# Side-chain choices in a minibinder for a bacterial heme-binding protein

The target is a bacterial heme-binding protein: MSRLTYWLAPLLLVLATPAAAAPPLKTQLTQRSVLNLAAAKRIAAAAEDKARADGLNVAIAIVDEAGRLLHFQRMDGSPNSSVEVAIGKAVHAANYRRDTAFHQKLLGDGNLVVLGLPGITPIEGGVRLLLGDQVIGGIGVSGAQAAQDGVVAQAGADLLHD

The starting minibinder is: GLTDAEEKRRNLTKLALIRQGHYFAQIDLSEALNSGKPSPETDKENLKFFLNLQKAMNSVDTKYLSEDQQKELEGYKAYMAAAIEIQKGL

The two are predicted to dock like this:
């Protein structure tokens, strides 16, 4: 037997709440940490130290969160091609918020649509510079094999883990 | 069913991706040949990418390509075949 559900809500005065005033625009701004030159130089020095320990001659690029170059250094003996490739790896890591090895793996798994992404450099050696979960920049290393470049880049990025 | 125009766009998109893949494959091989220290991890990833790229090159329906584009693709295929053999030797 069906029960008649009594849906007669009491007649309520619909309170027209005033539309909340928009907060001032200045309160709608995001604060974030930014990488400065001194930190970029220390990160690059740690990567250089690792490269020297491993017997490698590399180019090292440090970019900010927007992918703009903050610091570049090139060890003697690094190939000329390493300059553009190191910068490209650093920019990729900052812009895509992923280490370049991530996209390299996608290519190896057959996901070639990655090649259509603008400004992609899908070759290991680009590593995000992280402050907690925040990407504050990227480091790119080129001049050795990609996995070796990645180890060198990570050595620089690890300075942010202390 | 794709239309003939859609098939043409699909194959031209494949060629555009292959062109980018060829550019990065040249960088990968150059780094592998200029390294002073072997990297089995890099060699494995390079070979996987090169083989996937070769498969993509072979999948293009060349009836949708101009004569210049067909010549371009044949150049990429020839390079990739050589690059795969060099990479296997590393």
């Amino acid at each position: 037997m069906s029960r008649l559900t009594y849906w007669l809500a009491p007649l309520l005065l619909v309170l027209a709440t005033p539309a909340a005033a928009a907060p001032p625009l200045k309160t709608q701004l995001t604060q974030r940490s930014v990488l400065n030159l001194a930190a970029a130089k220390r990160i690059a020095a740690a990567a250089e130290d690792k490269a020297r320990a491993d017997g490698l001659n590399v180019a090292i690029a440090i970019v900010d969160e927007a992918g703009r170059l903050l610091h570049f250094q090139r060890m003697d003996g690094s190939p000329n091609s390493s300059v553009e490739v190191a910068i490209g790896k650093a920019v990729h890591a900052a812009n895509y918020r992923r280490d370049t090895a991530f996209h390299q793996k996608l290519l190896g798994d057959g996901n070639l649509v990655v090649l259509g992404l603008p400004g992609i450099t899908p070759i290991e050696g680009g590593v995000r510079l992280l402050l907690g979960d925040q990407v504050i920049g990227g480091i790119g290393v080129s001049g050795a094999q990609a996995a070796q470049d990645g180890v060198v880049a990570q050595a620089g990025a690890d300075l942010l883990h202390d | 069913g794709l239309t003939d125009a859609e098939e043409k766009r699909r194959n031209l998109t494949k060629l555009a991706l292959i062109r980018q893949g060829h550019y990065f494959a040249q960088i990968d091989l150059s780094e592998a040949l200029n390294s002073g220290k072997p990297s089995p991890e890099t060699d494995k990833e390079n070979l996987k990418f090169f083989l996937n790229l070769q498969k993509a090159m072979n999948s293009v329906d060349t009836k949708y390509l101009s004569e210049d584009q067909q010549k371009e693709l044949e150049g990429y295929k020839a390079y990739m075949a050589a690059a795969i053999e060099i990479q296997k030797g590393l």

All structures and effects described here are model predictions, and none has been checked by experiment.

## The helical face and connecting loop

The binder mutation F24L is predicted to impair binding severely. In the starting design, F24 on helix 1 rests against target I120, T121 and P122. With leucine, the model cannot place the binder reliably, so there are no new contacts to compare. The broad, flat ring probably covers this loop in a way that a smaller, branched side chain cannot. The starting design remains the current lead, the design to which each new variant is compared.

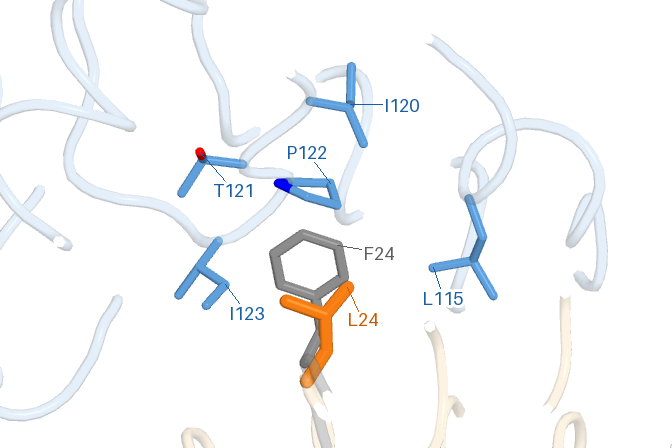
F24L is shown near target I120, T121 and P122, with the old side chain in gray, the new one in orange and target residues in blue. Only one of the repeated predictions is pictured each time, with dashes for its possible hydrogen bonds; the text follows the consensus of the predictions, so the two can differ.

T42I is expected to reduce affinity. On helix 2 of the binder, T42 forms a hydrogen bond with the backbone of target A147. Isoleucine still touches A147 but has no hydroxyl, and nonpolar contact appears to be an inadequate substitute for the bond. Threonine stays.

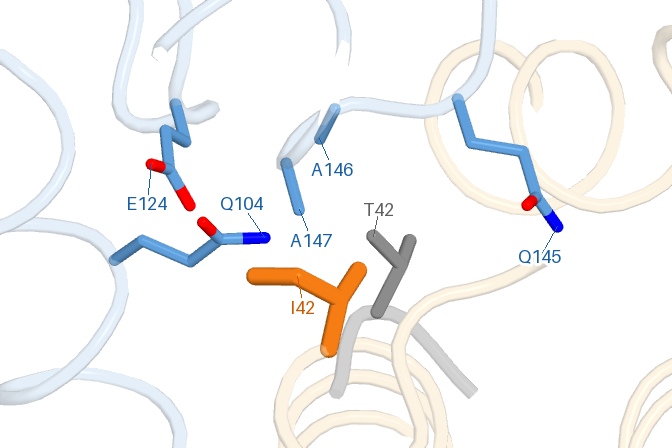
T42I is shown beside target Q145, A146 and A147.

The variant F24W+K37Q is a poorer predicted binder and is set aside. The larger ring at position 24 reaches target I123 but leaves I120. In the binder's loop, K37 had backbone hydrogen bonds to target Q145 and Q148, whereas Q37 bonds to Q148 and the backbone of target D54. Binder E31 also loses its salt bridge to target K89, and binder F49 its contact with target L115. Either mutation could be responsible.

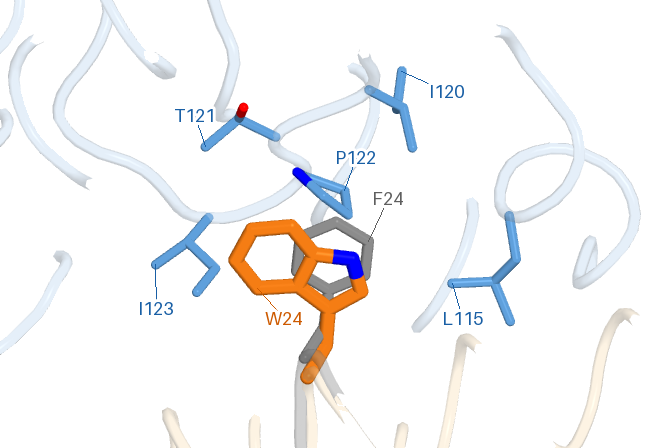
F24W is shown against target I120, T121, P122 and I123.

D43N is predicted to improve binding. Neither aspartate nor asparagine at this helix 2 position makes a persistent contact with the target. The mutation removes a negative charge while preserving size, but the contacts do not explain the gain. This variant becomes the current lead, and N43 is carried forward.

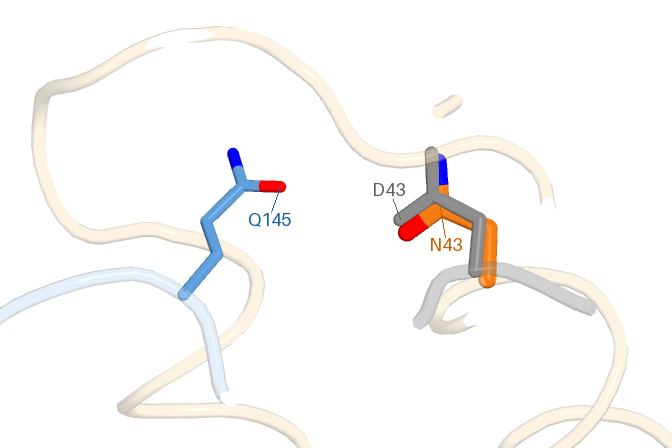
D43N is shown with target Q145.

## The hydrophobic patches and their rim

With L17K, the design is much less likely to bind, by the model. In the current lead, L17 on helix 1 lies against target L115, whereas lysine only grazes target L112, V113 and L115. Hydrogen bonds from binder S39 and T42 to the target also disappear. A charged group is probably a poor match for this nonpolar patch, and leucine is retained.

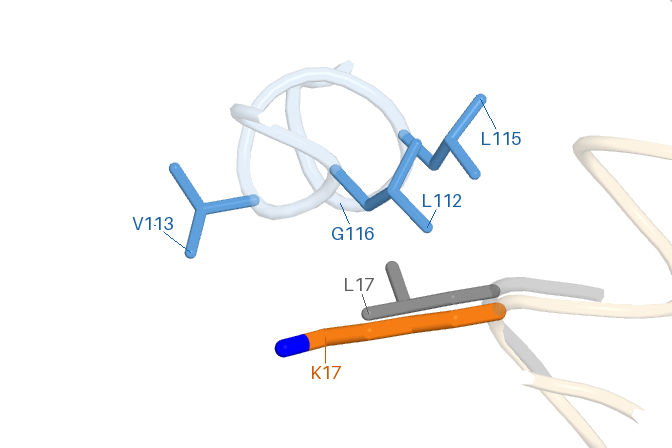
L17K is shown facing target L112, V113 and L115.

F24Y is expected to reduce affinity sharply. Tyrosine preserves the ring contacts with target I120, T121 and P122 and even adds a hydrogen bond to the I120 backbone, so the contacts alone do not account for the loss. One possibility is that stripping water from the hydroxyl costs more than the bond returns. The current lead keeps phenylalanine.

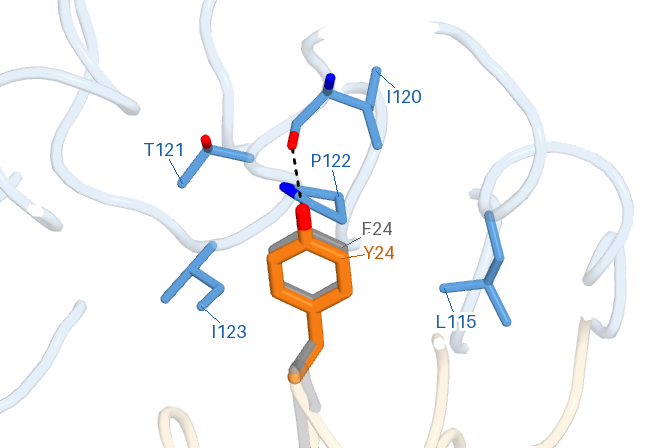
F24Y is shown beside target I120, T121 and P122.

L17Y+E45I is predicted to impair binding. Y17 extends the contact with target L115 to V113 and G116, while I45 settles against target Q104, which E45 only brushed. Elsewhere, binder T42 loses its bond to target A147 and binder N52 loses contact with target G110. More packing at the mutated sites need not mean a better interface overall. The two effects cannot be separated, and neither mutation is kept.

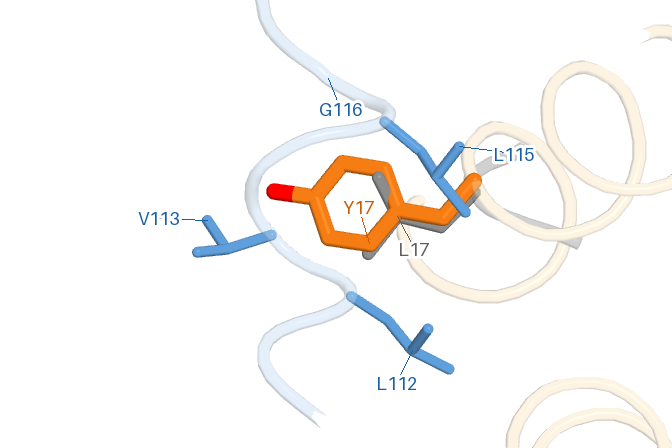
L17Y is shown with target V113, L115 and G116.

I27Y+E45L gives a far poorer predicted binder. Like I27, Y27 sits against target V85 and I123, but it also forms a hydrogen bond with target S142. Binder E31 loses both its own bond to S142 and its salt bridge to target K89, and binder D28 parts from I123. L45 only skims target Q104. Tyrosine may displace E31 from its partners, although its effect is not isolated. Both mutations are dropped.

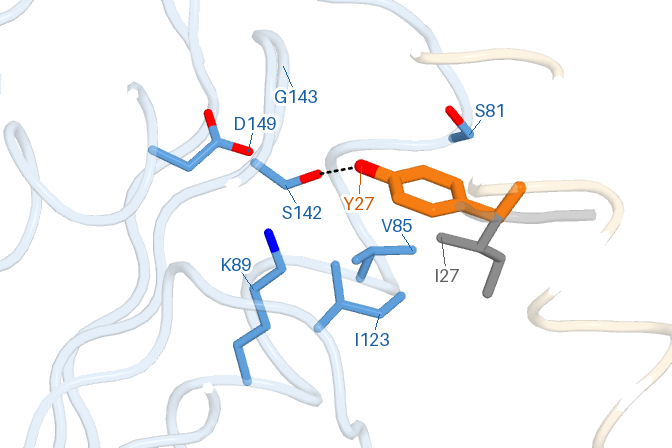
I27Y is shown among target V85, K89, I123 and S142.

By the model, N52P makes the design less likely to bind. N52 on helix 2 bonds to the backbone of target L107 and G108 and touches G110 and L112, while proline retains only a faint contact with L112. The salt bridge between binder K48 and target D109 is lost too. Proline cannot donate hydrogen bonds and tends to distort helices, and either property could explain the result. Asparagine stays.

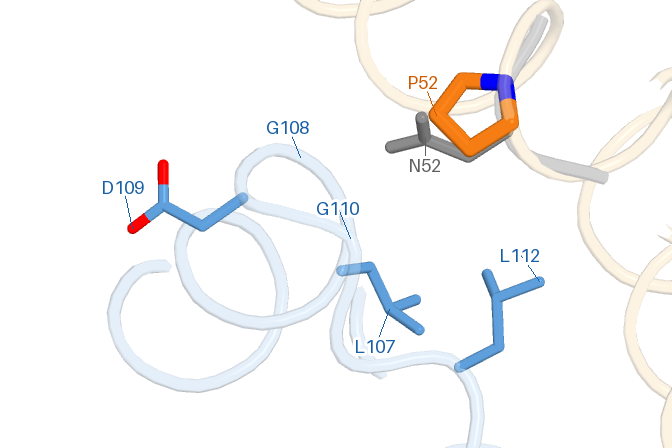
N52P is shown alongside target L107, G108, G110 and L112.

L17W leaves predicted binding essentially unchanged. Tryptophan spreads over target L112, V113 and L115, where leucine engages mainly L115, but the bond from binder T42 to target A147 is lost. The patch appears to accept a large hydrophobic side chain without rewarding it, so the current lead is unaltered.

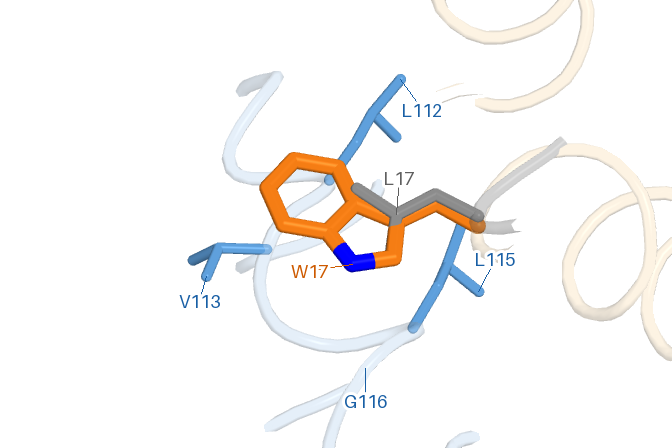
L17W is shown against target L112, V113 and L115.

Q20D+D28E is predicted to impair binding greatly and is not adopted. The local contacts change little: binder position 20 still grazes target L115, and position 28 still meets target I123. Farther away, binder S39 and T42 lose hydrogen bonds, and binder F49 separates from L115. Both new side chains are acidic and lie near nonpolar target residues, a plausible mismatch, though the cost cannot be assigned to either alone.

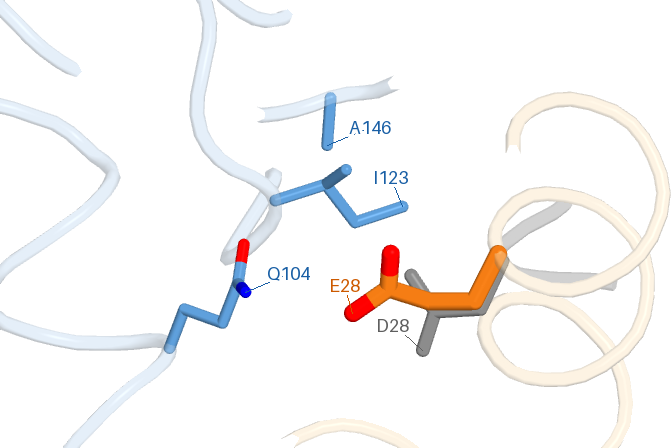
D28E is shown with target Q104, I123 and A146.

K48H yields a much poorer predicted binder. K48 on helix 2 touches target G108 and forms a salt bridge with D109, although it also lies near the positive charge of target K105. The shorter, mostly neutral histidine keeps only the G108 contact, and binder N34 loses its contacts with target G143 and A144. Both the missing charge pair and these distant losses may contribute. Lysine is retained.

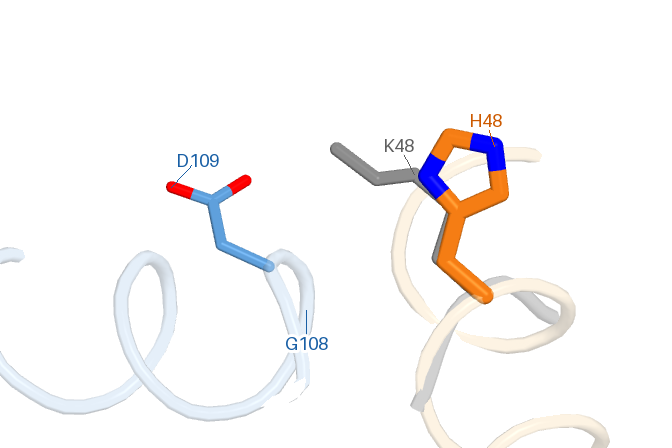
K48H is shown next to target G108 and D109.

L17Q is expected to reduce affinity, so leucine stays. Glutamine trades firm contact with target L115 for glancing contacts with L112, V113 and L115, and binder T42 again loses its bond to target A147. Taken with the lysine and tryptophan variants, this suggests that nonpolar character matters more than exact size at binder position 17.

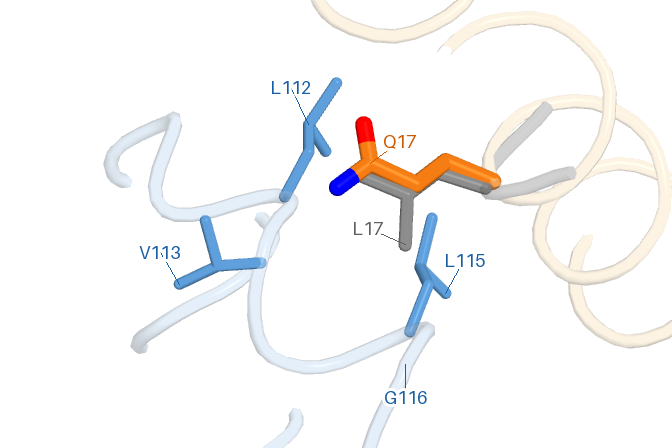
L17Q is shown near target L112, V113 and L115.

## The surface around target Q104 and Q145

A32Q has no appreciable effect on predicted affinity and is not carried forward. A32 on helix 1 scarcely reaches target Q145, whereas Q32 bonds to it through the binder backbone. Binder N46 gains a bond to target Q104, but binder T42 loses its bond to target A147, and binder E45 approaches the like-charged target D109. These changes may offset one another.

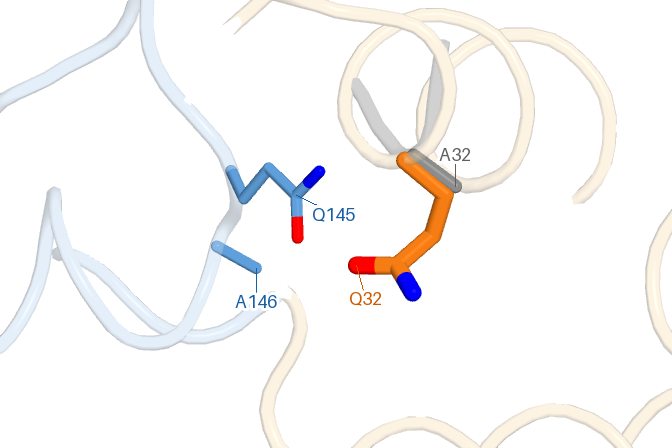
A32Q is shown beside target Q145 and A146.

D28M+E45S is expected to enhance affinity greatly. M28 keeps the contact with target I123 while replacing a carboxylate with a flexible, nonpolar chain, probably a better partner for isoleucine. S45 forms a hydrogen bond with target Q104, which E45 hardly touched. Binder F24 gains contact with target L115, and the backbone of binder K37 bonds to target Q145. The salt bridge from binder K48 to target D109 disappears, so it is dispensable in this setting. Neither mutation can take sole credit, and both join D43N in the current lead.

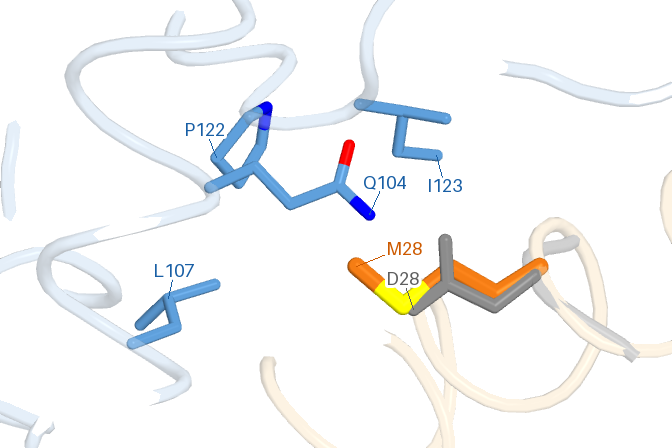
D28M is shown among target Q104, L107, P122 and I123.

With K37G, the design is more likely to bind, by the model. Position 37 gives up its backbone bond to target Q145, but the backbones of binder E31 and N34 now bond to Q145, and that of binder G36 to target Q148. Glycine permits backbone angles that other residues disfavor, which may let the loop fit better. The gain comes despite lost bonds from binder S39 and S45, and this variant becomes the current lead.

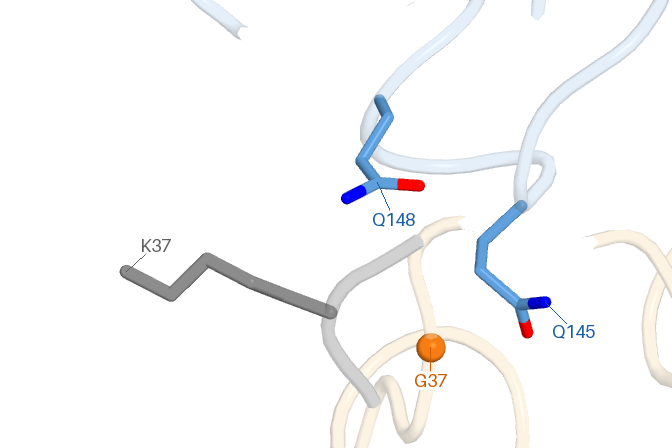
K37G is shown with target Q145 and Q148.

E31Q+T42S is predicted to impair binding. Q31 keeps the bond to target S142, turns a like-charge approach to target D149 into a hydrogen bond, and bonds to the target A144 backbone. However, it forfeits the salt bridge to target K89 and the backbone bond to Q145. S42 touches target Q145 and bonds to A147, but no longer to A146. The salt bridge may be worth more than the new bonds, though serine could also contribute to the loss. Neither mutation is kept.

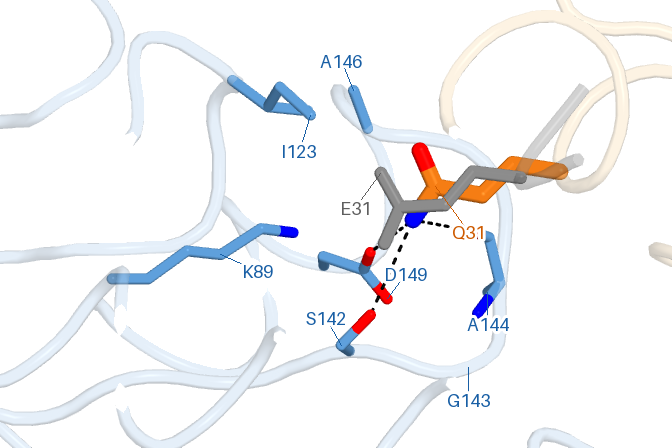
E31Q is shown among target K89, S142, A144 and D149.

T42D is expected to reduce affinity substantially. In the current lead, binder T42 bonds to the backbone of target A146 and A147. Aspartate retains only the A147 bond and brings a negative charge close to target E124, while binder E31 and N34 lose their backbone bonds to target Q145. Charge repulsion and a disturbed loop are plausible causes, and threonine stays.

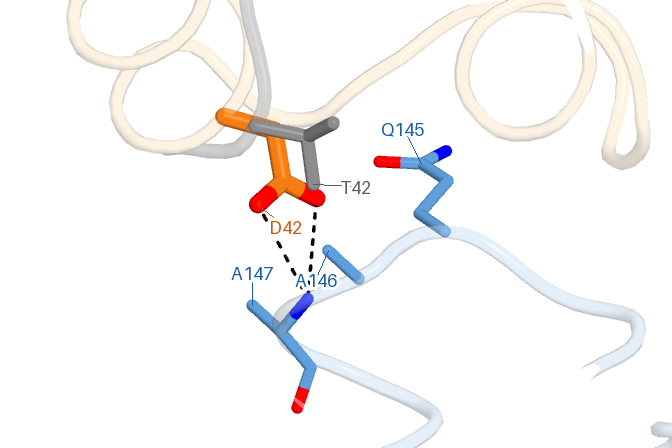
T42D is shown beside target Q145, A146 and A147.

## The interface as a whole

The best design overall carries D28M+K37G+D43N+E45S and is a far better predicted binder than the starting design, with a confidently modelled interface.

Its sequence is: GLTDAEEKRRNLTKLALIRQGHYFAQIMLSEALNSGGPSPETNKSNLKFFLNLQKAMNSVDTKYLSEDQQKELEGYKAYMAAAIEIQKGL

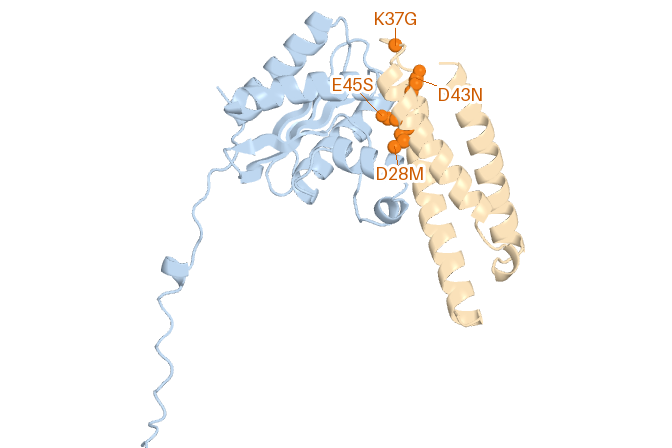
The whole final complex is shown with the target in pale blue, the binder in pale orange and the side chains that differ from the start as orange spheres.

The predictions favor a nonpolar face on binder helix 1. Position 24 is particularly selective, preferring phenylalanine to leucine or tyrosine against target I120, T121 and P122. Position 17 accepts leucine or tryptophan against target V113 and L115, but fares worse with lysine or glutamine. Binder I27 covers target V85 and I123, and binder M28 also meets I123. From helix 2, F49 extends this hydrophobic surface to target L107, L112 and L115.

Around that core, the model favors well-placed polar groups: binder E31 paired with target K89 and S142, binder T42 with the backbone of target A146 and A147, and binder N52 with that of target L107 and G108. It prefers lysine to histidine at binder position 48, asparagine to aspartate at 43, and glycine at 37, where the neighboring backbone engages target Q145 and Q148. Methionine at 28 and serine at 45 are supported as a pair.

The predictions argue against charged side chains on the target's nonpolar patches, an acid near target E124, proline at binder position 52 and, more tentatively, bulk at position 27 that could crowd binder E31. An extra hydrogen bond is not enough to justify a mutation. What the predictions favor for this target is a side chain that matches the local surface in both shape and polarity.